# Fitting a nanobody to a helical surface of an MmcQ/YjbR protein

How can a binder cover a hydrophobic patch that has acidic side chains beside it? Burying nonpolar surface is generally favorable, but taking water away from a carboxylate is costly unless a polar partner replaces it. That was the problem posed by a largely helical site on the target, an MmcQ/YjbR family DNA-binding protein from an Oscillospiraceae bacterium.

Target sequence: MTREELEIMILDRYGVRADYPFEDDLETGVFRHTGTGKWFALAMNINAQKLGKCEKMQTSVVNLKCAPEIIESLVGKEPGIYRAYHMNKLHWLTAVLSECTSDILSWLLDISYDLTRGKKKGLSH

Starting nanobody (VHH, 126 residues): QVQLQESGGGLVQAGGSLRLSCAASGSIFSGNAMGWYRQAPGKEREFVAGIFFVGVTVYADSVKGRFTISRDNAKNTVYLQMNSLKPEDTAVYYCAVILSATSFTSFYRISKDDYWGQGTQVTVSS

All structures and outcomes were computed rather than measured, with each effect inferred by comparing modelled interfaces. Residues are numbered sequentially along each chain, without an antibody numbering scheme.

In the starting binder's CDR2, Phe52 lay against target Ile70 and Trp107, Val54 against target Ile104 and Trp107, and Val56 against target Ser73. In CDR3, Thr102 met target Leu115, while Phe104 rested on target Glu69 and Ile70 and made a backbone hydrogen bond to Glu69. Each round edited the working design, meaning the best sequence up to that point.

## Round 1: p.Val56Ala

This edit trimmed two methyl groups from binder Val56, which touched target Ser73. The variant was expected to bind less avidly than the working design and was dropped. It could not be placed reliably on the target, so lost packing was only a plausible explanation.

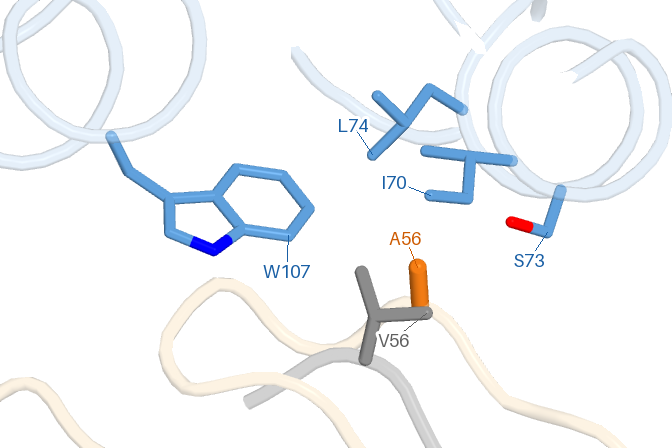
The p.Val56Ala edit, with the old side chain in gray, the new one in orange, and target Ile70, Ser73, Leu74 and Trp107 in blue. Dashes in these pictures mark polar contacts in a single prediction; the text goes by what most predictions agree on, which may be fewer bonds.

## Round 2: p.Phe104Leu

Leucine replaced the binder's aromatic ring over target Glu69 and Ile70. In predicted binding, the advantage went to the working design. No dependable binding arrangement emerged, but the result suggested that hydrophobicity alone was insufficient here.

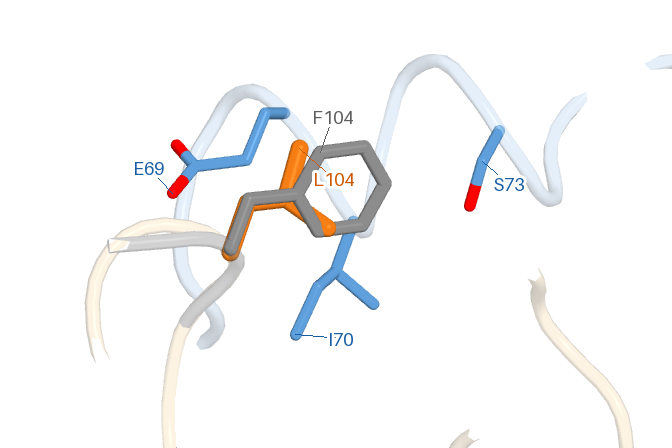
The p.Phe104Leu variant laid onto the earlier design's pose, beside target Glu69, Ile70 and Ser73.

## Round 3: p.Phe52Asn

Binder Phe52, which spanned target Ile70 and Trp107, became a small polar amide. The edit compromised predicted affinity and was discarded. The variant's placement was uncertain, though asparagine would presumably cover these nonpolar side chains poorly.

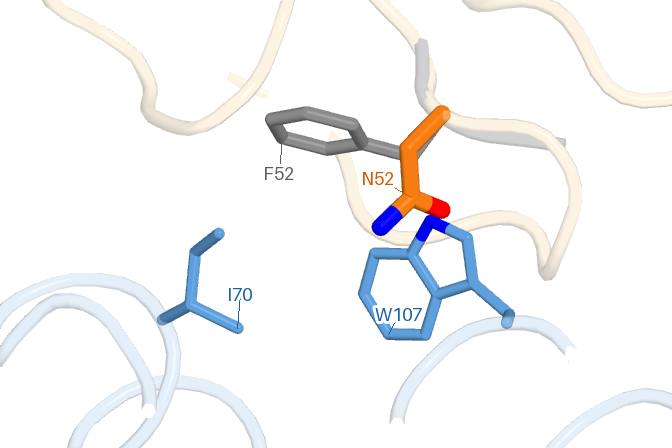
The p.Phe52Asn variant superimposed on the earlier design's pose, with target Ile70 and Trp107.

## Round 4: p.Phe104Thr

Short, branched threonine took the place of the binder ring lying on target Glu69 and Ile70. This binder was predicted to hold the target less avidly, so phenylalanine stayed. The complex was too uncertain to assign contacts, but threonine probably lacked the ring's reach and flat surface.

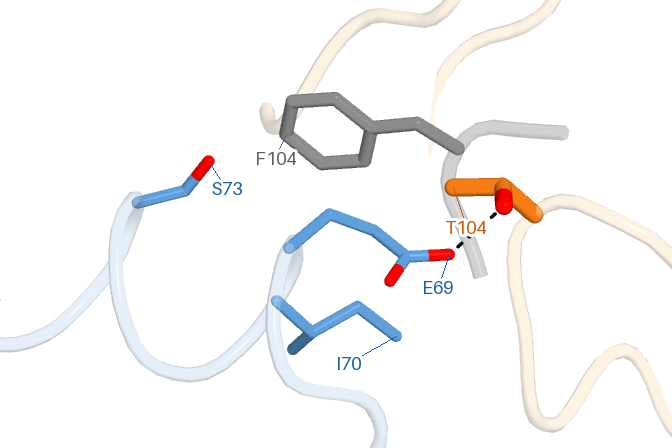
The p.Phe104Thr edit near target Glu69, Ile70 and Ser73.

## Round 5: p.Val54Pro

Proline replaced binder Val54, which sat against target Ile104 and Trp107. The binding prediction gave a large advantage to the variant, which became the working design.

Pro54 touched the same target residues, and neighboring binder Phe53 gained contact with target Trp107. Because proline restricts backbone rotation, it may have held CDR2 in a shape that presented the adjacent ring to the target.

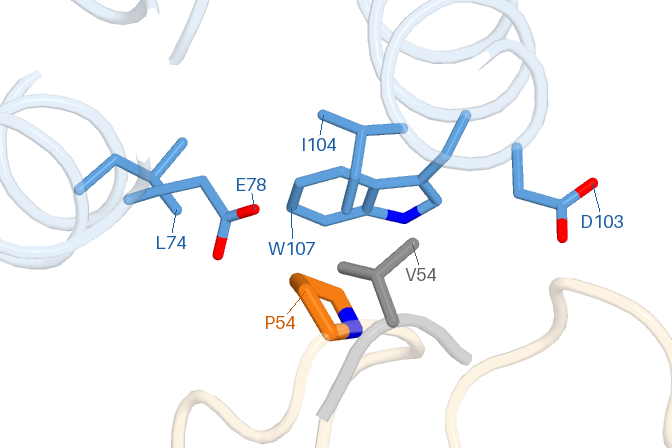
The p.Val54Pro edit among target Leu74, Glu78, Asp103, Ile104 and Trp107.

## Round 6: p.Phe104Trp

The binder's phenyl ring on target Glu69 and Ile70 was enlarged to an indole. This severely compromised computed affinity and was not kept. No trustworthy pose was found; taken with the smaller replacements, the result suggested a requirement for a particular shape.

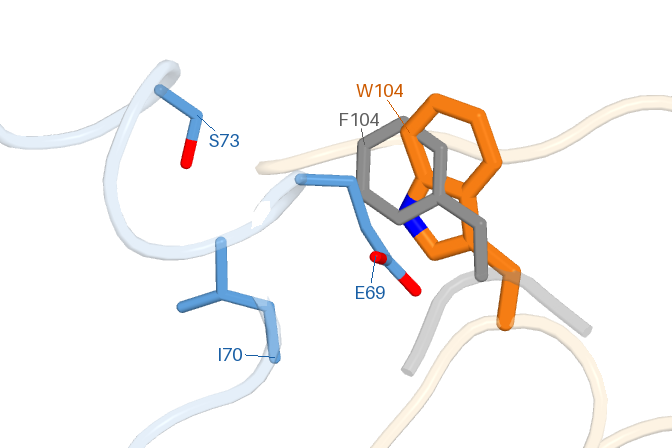
The p.Phe104Trp edit beside target Glu69, Ile70 and Ser73.

## Round 7: p.Ser100Asp

Binder Ser100 in CDR3, which only grazed target Asp114, became aspartate. The variant was expected to bind less avidly than the working design and was set aside. Its new carboxylate lay close to that of target Asp114, making charge repulsion the likely cause.

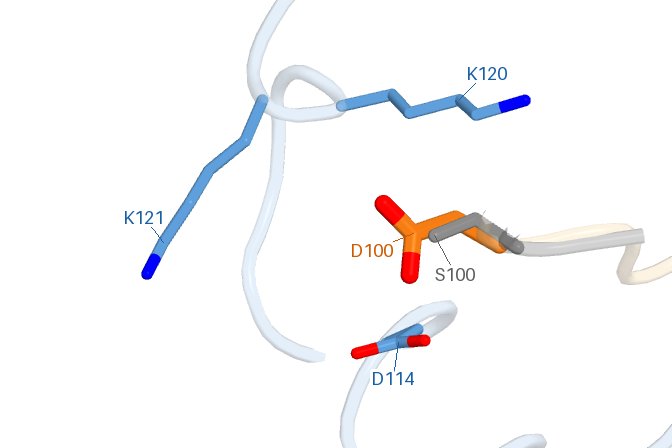
The p.Ser100Asp edit with target Asp114, Lys120 and Lys121.

## Round 8: p.Phe104Tyr

This edit added a hydroxyl to the binder ring that met target Glu69 and Ile70. In modelled binding, the working design held a large advantage and was retained.

Tyr104 preserved both the packing and the backbone hydrogen bond, while binder Val56 lost touch with target Ser73. The local contacts did not explain so large a penalty. The hydroxyl may have been costly to bury, or may have shifted the binder.

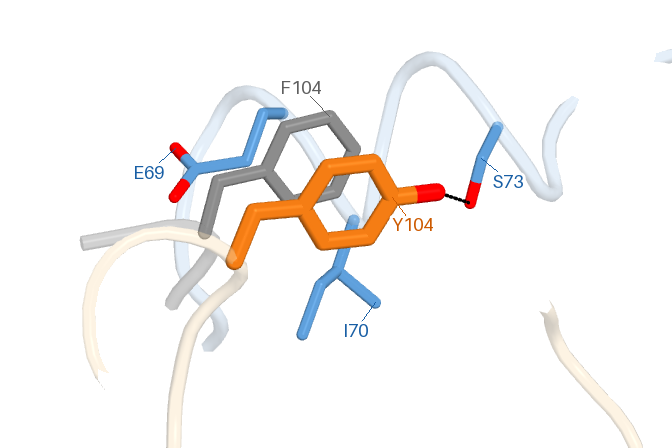
The p.Phe104Tyr edit next to target Glu69, Ile70 and Ser73.

## Round 9: p.Phe53Ile

Binder Phe53, then resting on target Asp103 and Trp107, was changed to isoleucine. The edit lowered predicted affinity and was dropped. Ile53 still reached Trp107 but no longer met Asp103, suggesting that the broader ring was better able to span this surface.

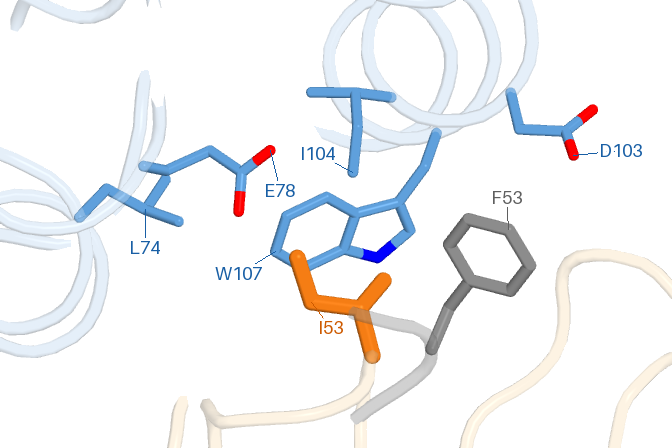
The p.Phe53Ile edit among target Leu74, Glu78, Asp103, Ile104 and Trp107.

## Round 10: p.Thr102Ala

Alanine replaced binder Thr102, which by now contacted target Ile111 and Leu115. The variant was predicted to bind less avidly, and threonine remained. Ala102 kept only the Leu115 contact, probably because it was too short to reach Ile111.

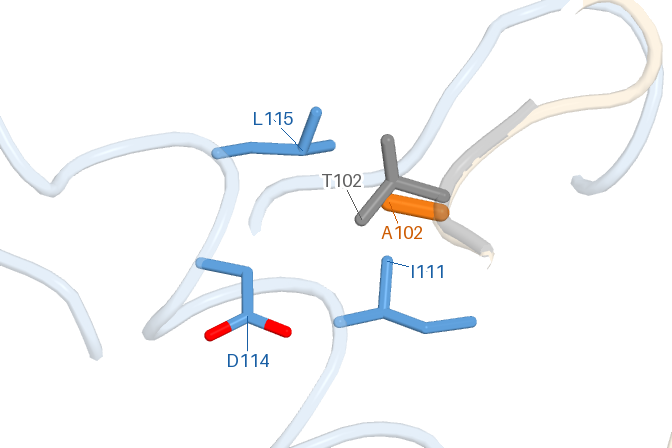
The p.Thr102Ala edit facing target Ile111, Asp114 and Leu115.

## Round 11: p.Gly31Tyr

In CDR1, binder Gly31 made only glancing contact with target Trp107 and was replaced by tyrosine. The predicted binding advantage went to the variant, and Tyr31 joined Pro54 in the working design.

The tyrosine hydrogen-bonded to target Asp103 and lay against both Asp103 and Ser106. It probably suited this polar border because it could cover surface while offering the acidic residue a hydrogen-bond partner.

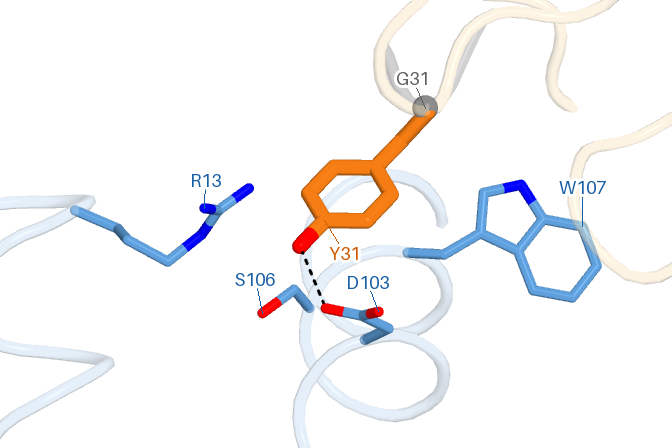
The p.Gly31Tyr edit with target Arg13, Asp103, Ser106 and Trp107.

## Round 12: p.Thr102Gly

This edit removed the binder side chain that leaned on target Ile111 and Leu115. It sharply reduced computed affinity and was rejected. Gly102 lost both contacts and merely brushed target Ala67 and Ile70. As with alanine, missing packing was a likely cause, perhaps compounded by a more flexible CDR3.

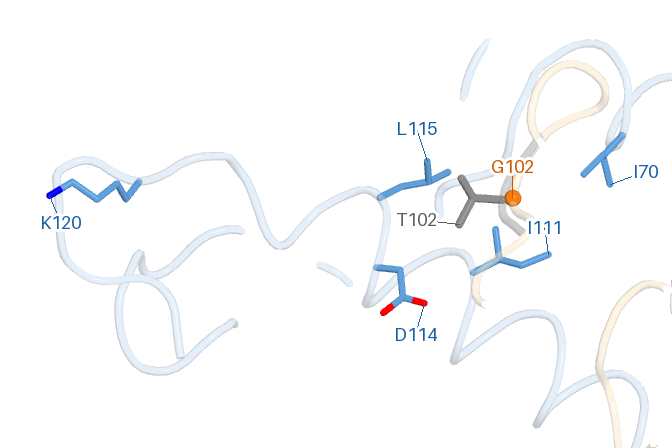
The p.Thr102Gly edit amid target Ile70, Ile111, Asp114, Leu115 and Lys120.

## Round 13: p.Pro54Val

Binder Pro54, against target Ile104 and Trp107, was returned to valine. The resulting binder was expected to bind far less avidly, so proline stayed. Val54 kept those partners, but binder Phe53 lost a contact it had acquired with target Ile104. This supported the inference that proline acted through loop shape and the placement of its neighbor.

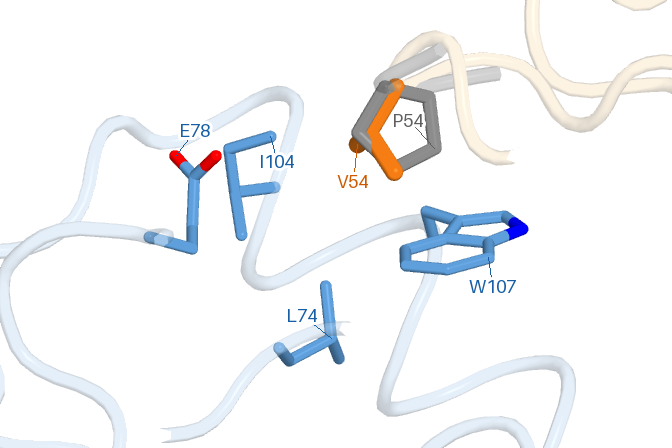
The p.Pro54Val edit near target Leu74, Glu78, Ile104 and Trp107.

## Round 14: p.Ile110Val

Binder Ile110 in CDR3, which had no consistent target partner, was shortened to valine. Predicted binding was essentially a tie, and the working design was unchanged. Val110 only skimmed target Gly122 and Leu123, consistent with a peripheral position.

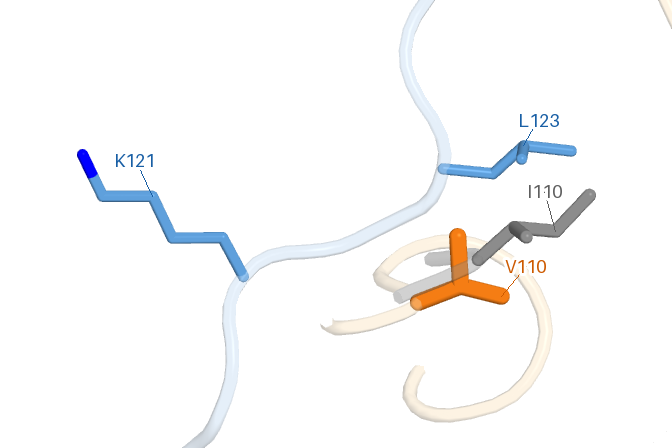
The p.Ile110Val edit with target Lys121 and Leu123.

## Round 15: p.Phe53His

Histidine replaced binder Phe53, which now covered target Asp103, Ile104 and Trp107. The edit greatly weakened modelled affinity and was discarded. His53 made no persistent contact with the target. Together with the isoleucine result, this implied that the position needed a side chain both broad and nonpolar.

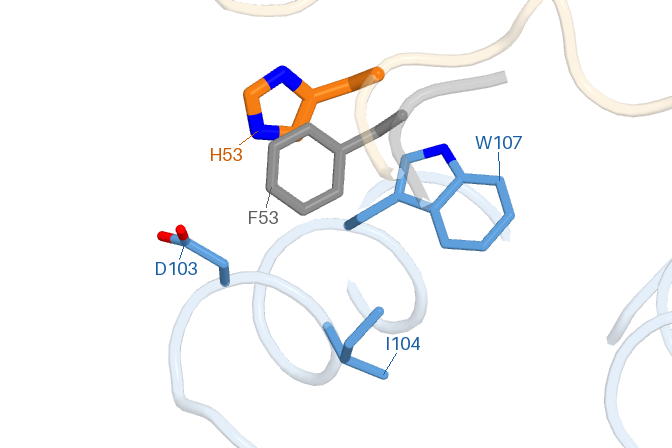
The p.Phe53His edit beside target Asp103, Ile104 and Trp107.

## Round 16: p.Val56Ile

Binder Val56, touching target Ser73, was lengthened by one carbon. The variant was expected to bind more avidly and became the working design. Ile56 kept the Ser73 contact and also reached target Leu74. Better nonpolar coverage was the likely reason, in keeping with the opposite effect of alanine.

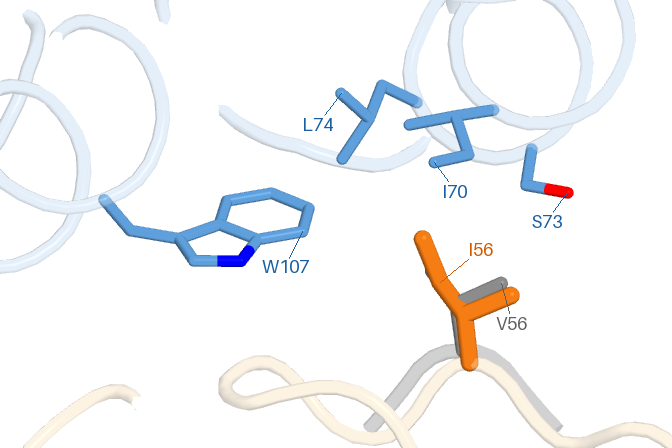
The p.Val56Ile edit among target Ile70, Ser73, Leu74 and Trp107.

## Round 17: p.Ser106Asp

Binder Ser106, a CDR3 residue without a stable target contact, became aspartate. The computed binding comparison favored the working design, which was kept. Asp106 found no lasting partner either, so the contacts left this result unexplained.

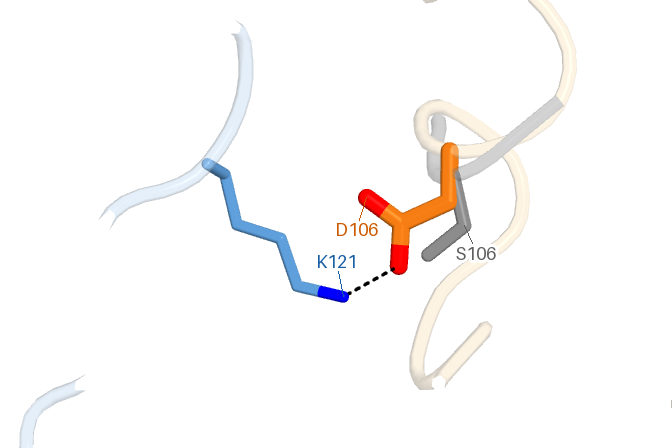
The binder's p.Ser106Asp edit with target Lys121.

## Round 18: p.Phe104Leu

Leucine again replaced the binder ring on target Glu69 and Ile70, this time alongside binder Tyr31, Pro54 and Ile56. The edit compromised predicted affinity and was not adopted. Leu104 still touched Glu69 but lost the backbone hydrogen bond and the Ile70 contact. The phenyl ring may therefore have helped seat the backbone as well as covering the target.

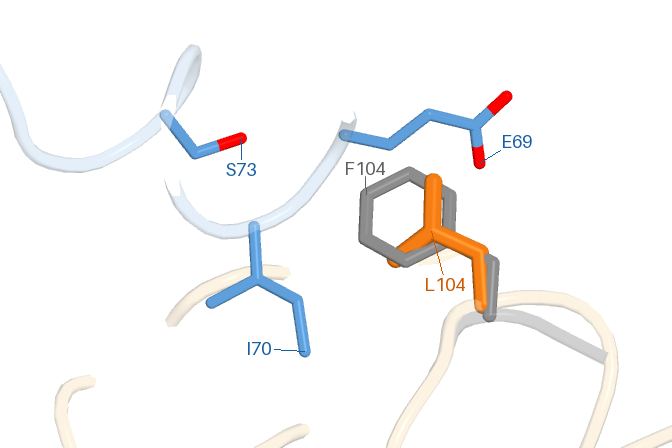
The p.Phe104Leu edit alongside target Glu69, Ile70 and Ser73.

## The resulting design

The best design overall carried p.Gly31Tyr + p.Val54Pro + p.Val56Ile. It was predicted to bind far better than the starting nanobody, and its interface was modelled with confidence.

Final sequence: QVQLQESGGGLVQAGGSLRLSCAASGSIFSYNAMGWYRQAPGKEREFVAGIFFPGITVYADSVKGRFTISRDNAKNTVYLQMNSLKPEDTAVYYCAVILSATSFTSFYRISKDDYWGQGTQVTVSS

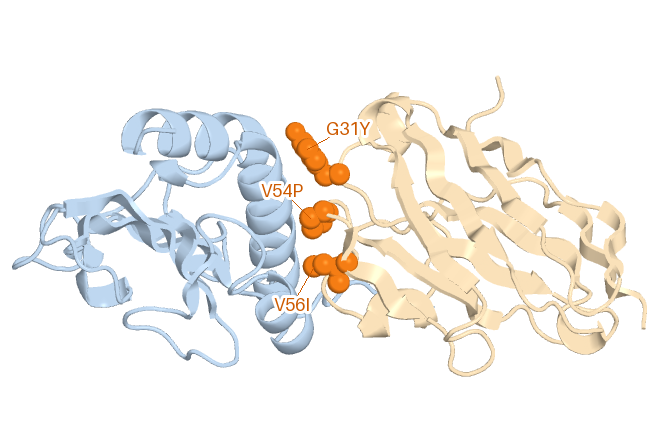
The whole final complex, with the target in pale blue, the binder in pale orange, and side chains that differ from the start as orange spheres.

## What this target wants from a binder

The predictions favored a nonpolar CDR2 spread over target Trp107 and its neighbors. Binder Phe52 bridged target Ile70 and Trp107, while binder Phe53 covered target Asp103, Ile104 and Trp107. Proline at binder position 54 gave the largest predicted gain, probably by shaping the loop, and isoleucine at 56 extended the coverage to target Leu74.

In CDR3, the predictions favored phenylalanine at 104, against target Glu69 and Ile70, over every alternative tried. They also preferred threonine at 102, large enough to meet target Ile111 and Leu115. The acidic border was matched by neutral hydrogen-bonding residues: in the final model, binder Tyr31 paired with target Asp103 and binder Ser100 with target Asp114.

The binder changes to avoid, on these predictions, were shrinking positions 56 or 102, restoring valine at 54, replacing the phenylalanines at 52, 53 or 104, and introducing aspartate at 100 or 106. The favored surface combined closely fitted nonpolar side chains over the hydrophobic patch with uncharged polar partners for the acids at its edge.